Engineer: The target is a tail fiber assembly protein from the Enterobacter cloacae complex, or one domain of it: MKSFLDVKITSEVMITEGPYSGKKVIIFSDRNGNDWYEERKEWEAVVMVDPKTNIICAVERDVELLTIAPGMNLYEIKKASIPDNMVLGNYKFIDGCFTAIT

The starting design is an 87-residue minibinder: SERRRRGLRIRELKLYIINFMKAKGLTKDMAPRLFDNVAHFIFEGEVDEAEELLKEFFSDEEAKRIVSIVREMFILSGSPYIFTDVN

Here is the predicted structure of the unmutated complex.
């Protein structure tokens, strides 16, 4: 199970191509300094989890649609593991498993 | 549910904005990065920073409208980053 833990804003990087060339953007990195936009390229799907509560804040079958946030943990998941009637805020992600909050 | 419907609206707006940025020449890899920067600024209350990023692609009027819509959706739905309801 791939993970991207303790998302943080670590630096700004200069855009070098396109109409935004010369502008700076915020970098989202994990605790090891890996860049999210490079790491996600091999991920099938993603869950974003608040590590303080284990509550799921986002699930995306298309990883490009995930809006990453600082302070979160991200985990690669299989699309088939996503509950059919998934409702954000009503599930926890613990030890690689979706657990409904009853 | 209302929370699910609001979440779907945010994803649709994100996709629209990303596709518009790509049509203006931003790469497939960079458009999501810039959208995530916009979303972050809006979530932190840094409206002017979010508008400035959007103004490279949209008119001043459209940029203000996009920021206003996204802010309203964050307030009504909780952030797409954090839906930590006190259930």
């Amino acid at each position: 199970m791939k993970s991207f833990l303790d998302v943080k804003i670590t630096s700004e990087v200069m855009i070098t191509e396109g109409p935004y060339s010369g502008k700076k953007v915020i970098i989202f990195s994990d605790r090891n300094g890996n860049d999210w936009y490079e790491e996600r390229k091999e991920w099938e799907a993603v869950v974003m989890v608040d590590p303080k509560t284990n509550i799921i804040c986002a699930v995306e079958r298309d990883v490009e649609l995930l809006t990453i946030a600082p302070g979160m943990n991200l985990y690669e998941i299989k699309k088939a593991s996503i509950p059919d009637n998934m409702v954000l805020g009503n599930y926890k992600f613990i030890d690689g498993c979706f657990t409904a909050i009853t | 549910s209302e929370r699910r419907r609001r979440g779907l609206r945010i994803r649709e707006l994100k996709l629209y904005i990303i596709n518009f940025m790509k049509a203006k020449g931003l790469t497939k890899d960079m458009a999501p990065r810039l959208f995530d920067n916009v979303a972050h600024f809006i979530f932190e209350g840094e409206v002017d920073e979010a508008e400035e990023l959007l103004k490279e692609f949209f008119s001043d009027e459209e940029a203000k409208r996009i920021v206003s819509i996204v802010r309203e959706m964050f307030i009504l739905s909780g952030s797409p980053y954090i839906f930590t309801d006190v259930n």

Where do they meet?

Analyst: The binder's first helix lies against target Leu65 and Thr67. Its second crosses the strand carrying target Val25 and Ile26 and reaches Tyr37 and Ile68. The third covers target Tyr20, and the tail loop rests on target Met48 and Ala69. Every structure and every verdict on binding here is computed, not measured.

Engineer: With that design as the template, what does I82V do?

Analyst: Binder Ile82, in the tail, has no lasting contact with the target. Predicted binding is unchanged, so the template stays. Valine finds no partner either, suggesting that the missing methyl group matters little in this pose.

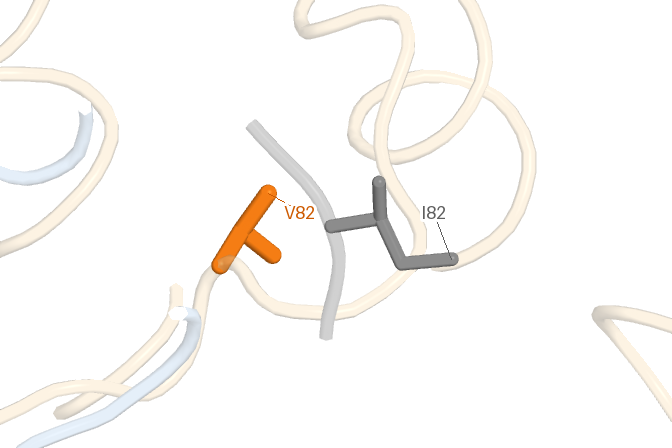
I82V, with the old side chain gray and the new one orange; target residues, blue in close-ups, are too distant to appear. In every panel, a dashed line is a polar contact in that particular model; only those that persist from model to model count as bonds in the text.

Engineer: What about D36F, in the second helix?

Analyst: Binder Asp36 hydrogen-bonds to target Tyr37 and lies against Ile68. Predicted binding is greatly reduced. The model cannot place this variant reliably, plausibly because phenylalanine adds bulk and cannot make that hydrogen bond.

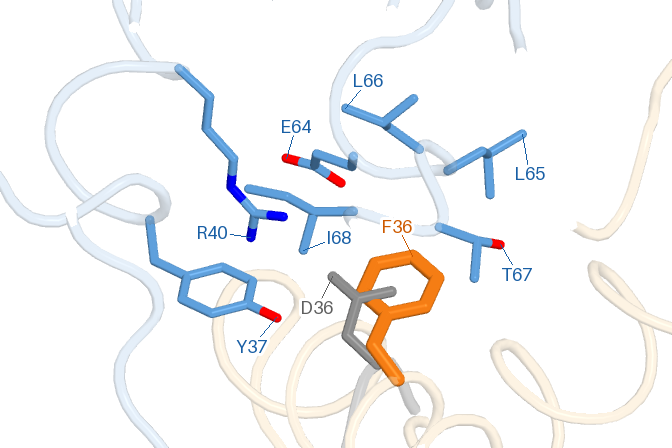
D36F beside target Tyr37, Arg40 and Ile68.

Engineer: And R3V, in the first helix?

Analyst: Binder Arg3 donates a hydrogen bond to the backbone of target Leu88. The variant is about as likely to bind, by the model, and is not kept. Valine makes no persistent contact, so that bond seems dispensable here.

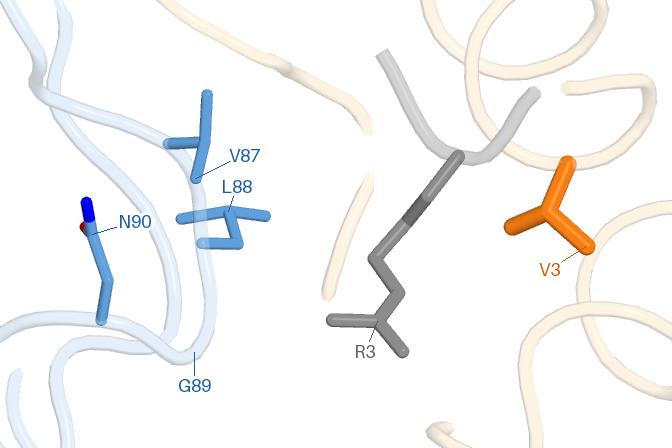
R3V near target Val87 and Leu88.

Engineer: How does D36Y fare?

Analyst: It replaces the same aspartate between target Tyr37 and Ile68, and predicted binding is reduced. No dependable pose emerges. Even with a hydroxyl, an aromatic ring is probably too large for this spot.

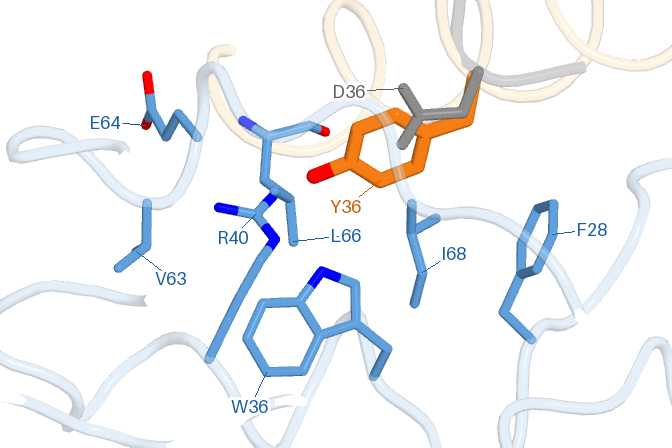
D36Y with target Phe28, Arg40 and Ile68.

Engineer: What happens with K28R?

Analyst: Binder Lys28, early in the second helix, only grazes target Glu64. Predicted binding is improved, and this becomes the template. Arginine forms a salt bridge with Glu64, perhaps thanks to its longer reach and broad charged group. The pose also shifts: binder Arg11 trades its salt bridge with target Glu60 for contact with Leu65, and the backbone of binder Lys24 bonds to target Tyr20.

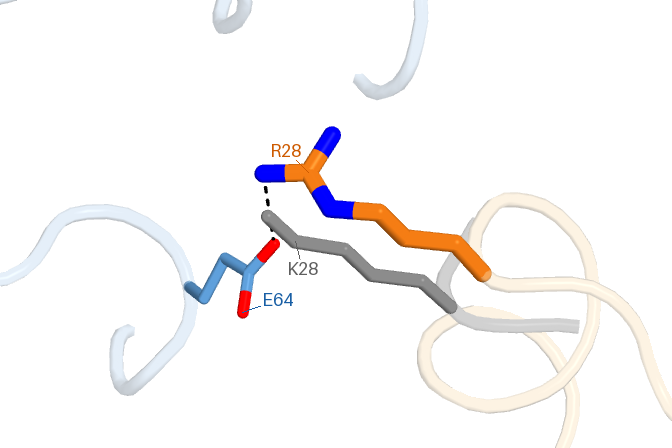
K28R beside target Glu64.

Engineer: What about D36P/F83V?

Analyst: Binder Asp36 now touches target Phe28 as well as Tyr37 and Ile68, while Phe83, in the tail, covers target Ala58, Val59 and Leu88. The pair is less likely to bind, by the model. Proline keeps the Phe28 and Ile68 contacts without the Tyr37 hydrogen bond, and valine retains only Leu88. Either loss could be responsible.

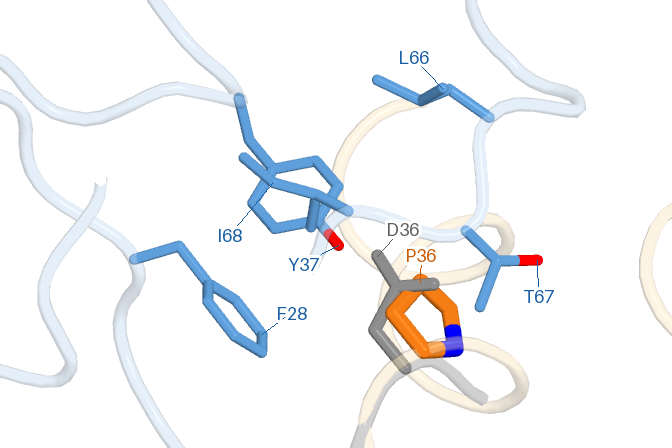
D36P among target Phe28, Tyr37 and Ile68.

Engineer: And K24P, at the end of the first helix?

Analyst: Binder Lys24 makes that backbone hydrogen bond to target Tyr20. With proline, predicted binding is reduced. The bond disappears, possibly because proline's ring constrains the backbone and reshapes the end of the helix.

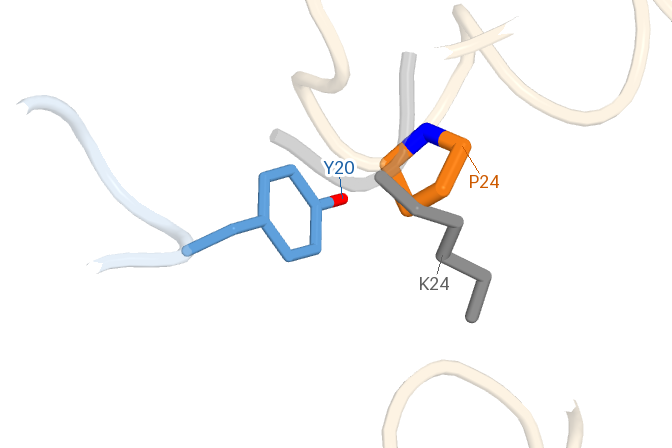
K24P near target Tyr20.

Engineer: What does D36E/D85S do?

Analyst: Binder Asp36 meets target Phe28, Tyr37 and Ile68, and the tail's Asp85 forms a salt bridge with target Arg61. Predicted binding is reduced. Glutamate touches target Tyr37 and Thr67 but moves its hydrogen bond to the Ile68 backbone, while serine loses the salt bridge. This variant alone cannot separate their effects.

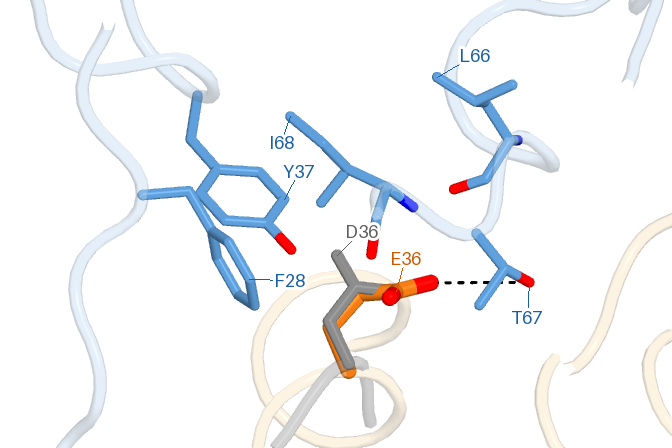
D36E with target Tyr37, Thr67 and Ile68.

Engineer: And D36E by itself?

Analyst: Only the aspartate bonded to target Tyr37 is replaced, and predicted binding is sharply reduced. Glutamate merely brushes its neighbors, the pose shifts, and contacts with target Tyr20 and Ile15 are lost. Since the charge is the same, length is the likely problem. The comparison also suggests that D85S softens the damage in the pair.

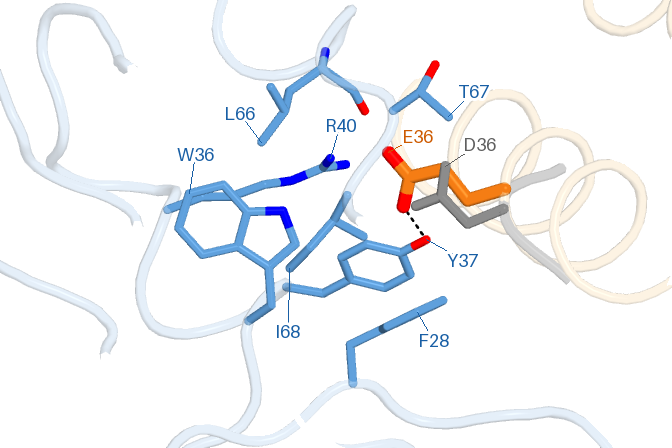
D36E surrounded by target Trp36, Tyr37, Arg40 and Ile68.

Engineer: How about K14F, in the first helix?

Analyst: Binder Lys14 lies along target Leu65 and hydrogen-bonds to Thr67 and the backbones of Leu65 and Leu66. The variant is far less likely to bind, by the model, and has no reliable placement. Phenylalanine cannot donate those bonds, which probably anchor this helix.

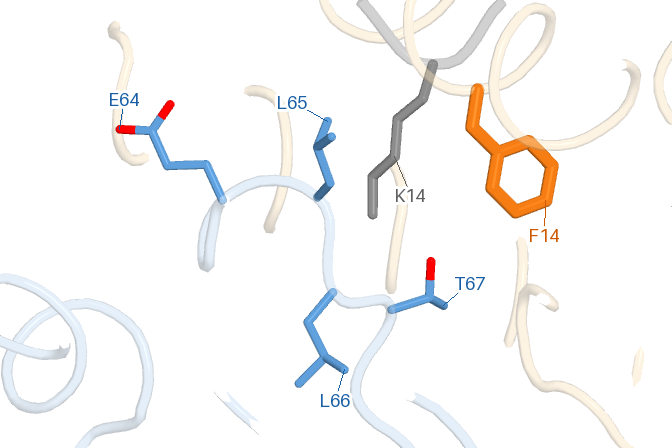
K14F beside target Leu65, Leu66 and Thr67.

Engineer: What follows from F35N?

Analyst: Binder Phe35, in the second helix, rests against target Thr67. Predicted binding is greatly reduced, and the pose becomes uncertain. Asparagine offers less nonpolar surface and suits helices less well, so both the contact and the binder's own fold may suffer.

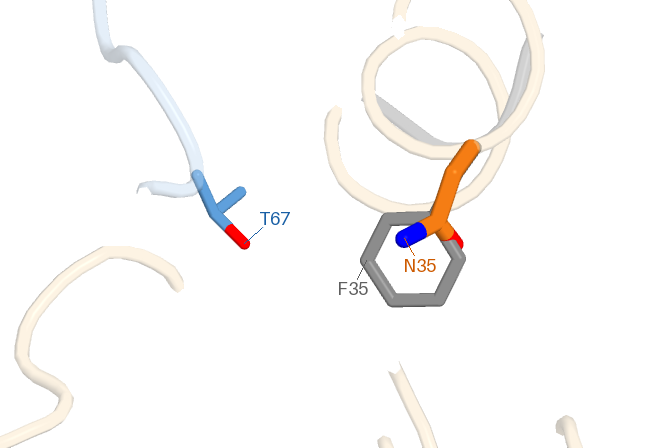
F35N next to target Thr67.

Engineer: And F43R, farther along that helix?

Analyst: Binder Phe43 has no consistent partner on the target. Predicted binding is improved, making this the template. Arginine only skims the target loop from Thr67 to Pro70, while binder Phe41 gains contact with target Ile26 and binder Asn87 with target Asp84. Arginine's own contacts do not clearly explain the gain.

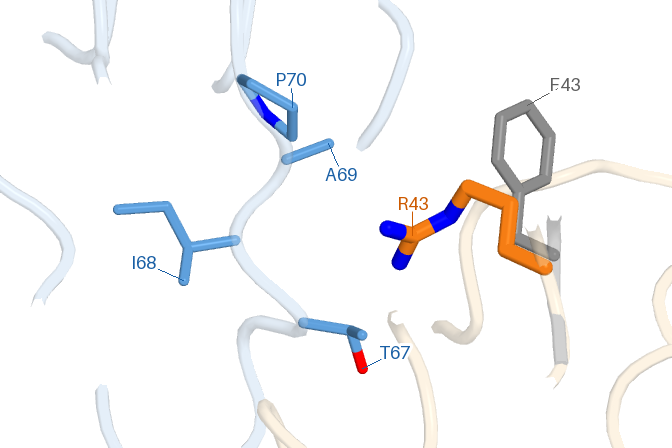
F43R alongside target Thr67, Ile68, Ala69 and Pro70.

Engineer: What about A39M, one helical turn back?

Analyst: Binder Ala39 lightly touches target Thr67. By the model, the variant is less likely to bind. Methionine settles against Thr67, but binder Glu56 loses its salt bridge with target Lys23, and binder Asn87 leaves target Asp84. Extra bulk here may disturb the fit elsewhere.

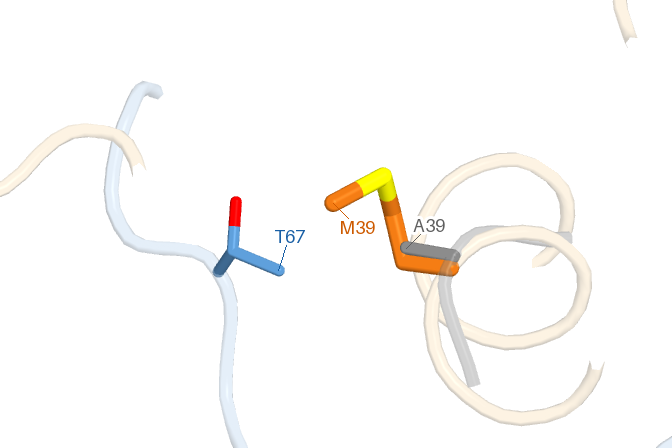
A39M beside target Thr67.

Engineer: How does F83S fare in the tail?

Analyst: In this template, binder Phe83 sits against target Ala58 and Leu88. Predicted binding is improved, and the change is carried forward. Serine keeps both contacts and adds a hydrogen bond to the backbone of target Val59. A small polar side chain seems to suit this strand, satisfying a backbone group that phenylalanine cannot.

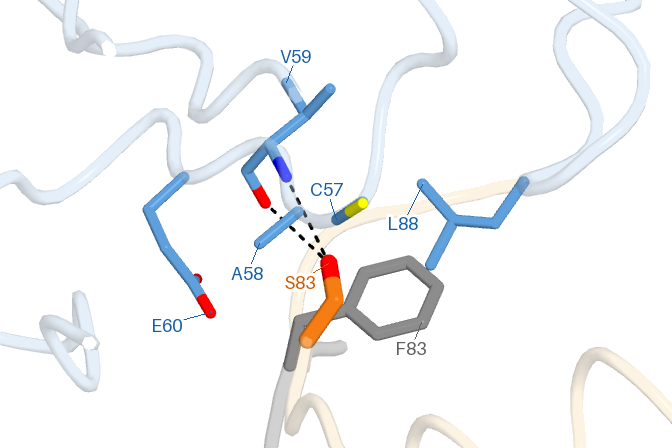
F83S with target Ala58, Val59 and Leu88.

Engineer: What does F35A/R43K do?

Analyst: Binder Phe35 contacts target Thr67, and binder Arg43 now leans on target Ala69. Predicted binding is greatly reduced, with no trustworthy pose. The F35N result makes loss of the ring a reasonable suspect, but neither change is isolated here.

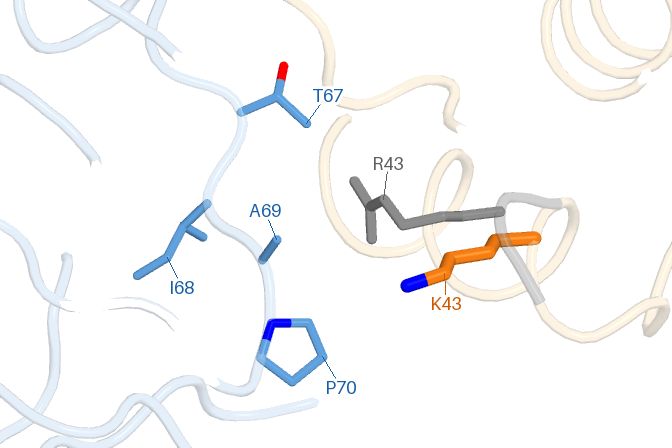
R43K near target Ala69 and Pro70.

Engineer: And R3Y/P32H?

Analyst: Binder Arg3 now lies against target Val87, and Pro32, in the binder's second helix, against target Arg40. The pair is more likely to bind, by the model, and becomes the template. Tyrosine keeps the Val87 contact and bonds to the backbone of target Leu88. Histidine touches target Glu64 and bonds to its backbone, while binder Asp29 gains a salt bridge with Arg40. These polar contacts plausibly help, though neither change can be credited alone.

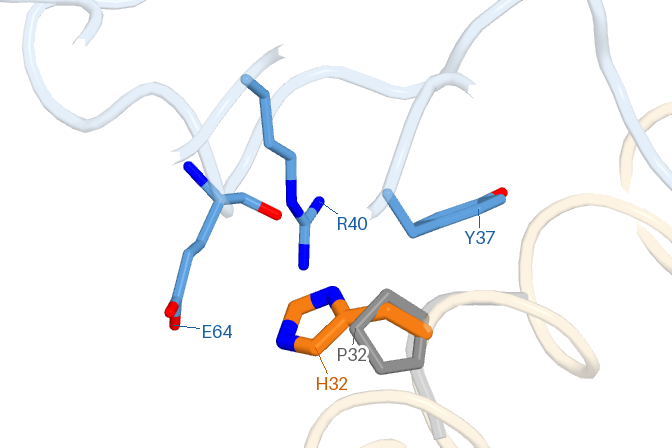
P32H among target Tyr37, Arg40 and Glu64.

Engineer: What about N87Q, at the tip of the tail?

Analyst: Binder Asn87 hydrogen-bonds to the backbone of target Asp84. Predicted binding is essentially unchanged, so asparagine stays. Glutamine reaches the backbones of target Ile82 and Pro83, but binder Val86 loses its backbone bond to target Arg61. The gains and losses may cancel.

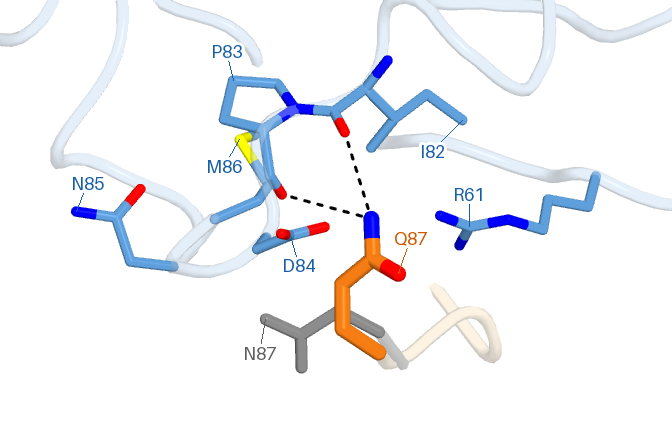
N87Q near target Ile82, Pro83 and Asp84.

Engineer: What happens with Y81I?

Analyst: Binder Tyr81, also in the tail, nestles among target Met48, Cys57, Ala69 and Met72. The variant is much less likely to bind, by the model. Isoleucine keeps the others but misses Ala69, and neighboring tail residues lose contacts with target Leu88, Glu60 and Arg61. The larger ring probably fills this nonpolar patch and positions the tail.

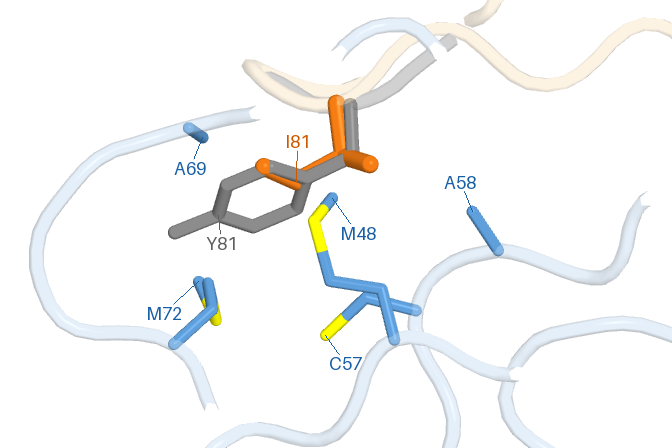
Y81I among target Met48, Cys57, Ala69 and Met72.

Engineer: And R28M?

Analyst: Binder Arg28 holds the salt bridge with target Glu64. Predicted binding is about the same, and the template keeps arginine. Methionine hardly reaches Glu64, so the bridge appears unnecessary in this template and may not fully account for the earlier gain from K28R.

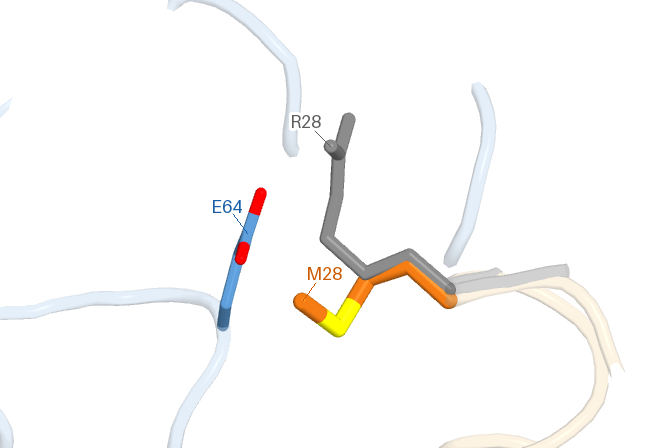
R28M beside target Glu64.

Engineer: Which design comes out best overall?

Analyst: The one carrying R3Y/K28R/P32H/F43R/F83S. Its predicted binding is greatly improved over the start, and its interface is modelled with confidence: SEYRRRGLRIRELKLYIINFMKAKGLTRDMAHRLFDNVAHFIREGEVDEAEELLKEFFSDEEAKRIVSIVREMFILSGSPYISTDVN

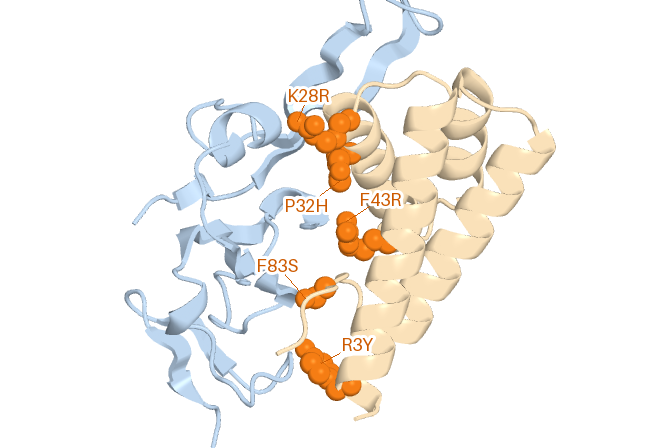
The whole final complex, with the target pale blue, the binder pale orange and side chains that differ from the start as orange spheres.

Engineer: So what does this target want from a binder?

Analyst: The predictions favor precisely placed hydrogen bonds supported by aromatic packing. On the binder, that means Lys14 donating bonds to the target's Leu65 to Thr67 stretch, a short Asp36 carboxylate facing target Tyr37, Phe35 against target Thr67, and Tyr81 in the patch around target Met48 and Met72.

They also favor a small hydroxyl side chain at binder position 83, arginine at 43, and Tyr3 with His32 as a pair, both reaching target backbone. At binder position 28, arginine ranks above lysine, though methionine does about as well in the best design. The changes tried at binder positions 82 and 87 make little difference.

The predictions argue against a longer or aromatic side chain at binder position 36, added bulk at 39, proline at 24, and giving up the Lys14 amine or the rings at 35 and 81. A new local contact is worth little if the rest of the interface loosens to accommodate it.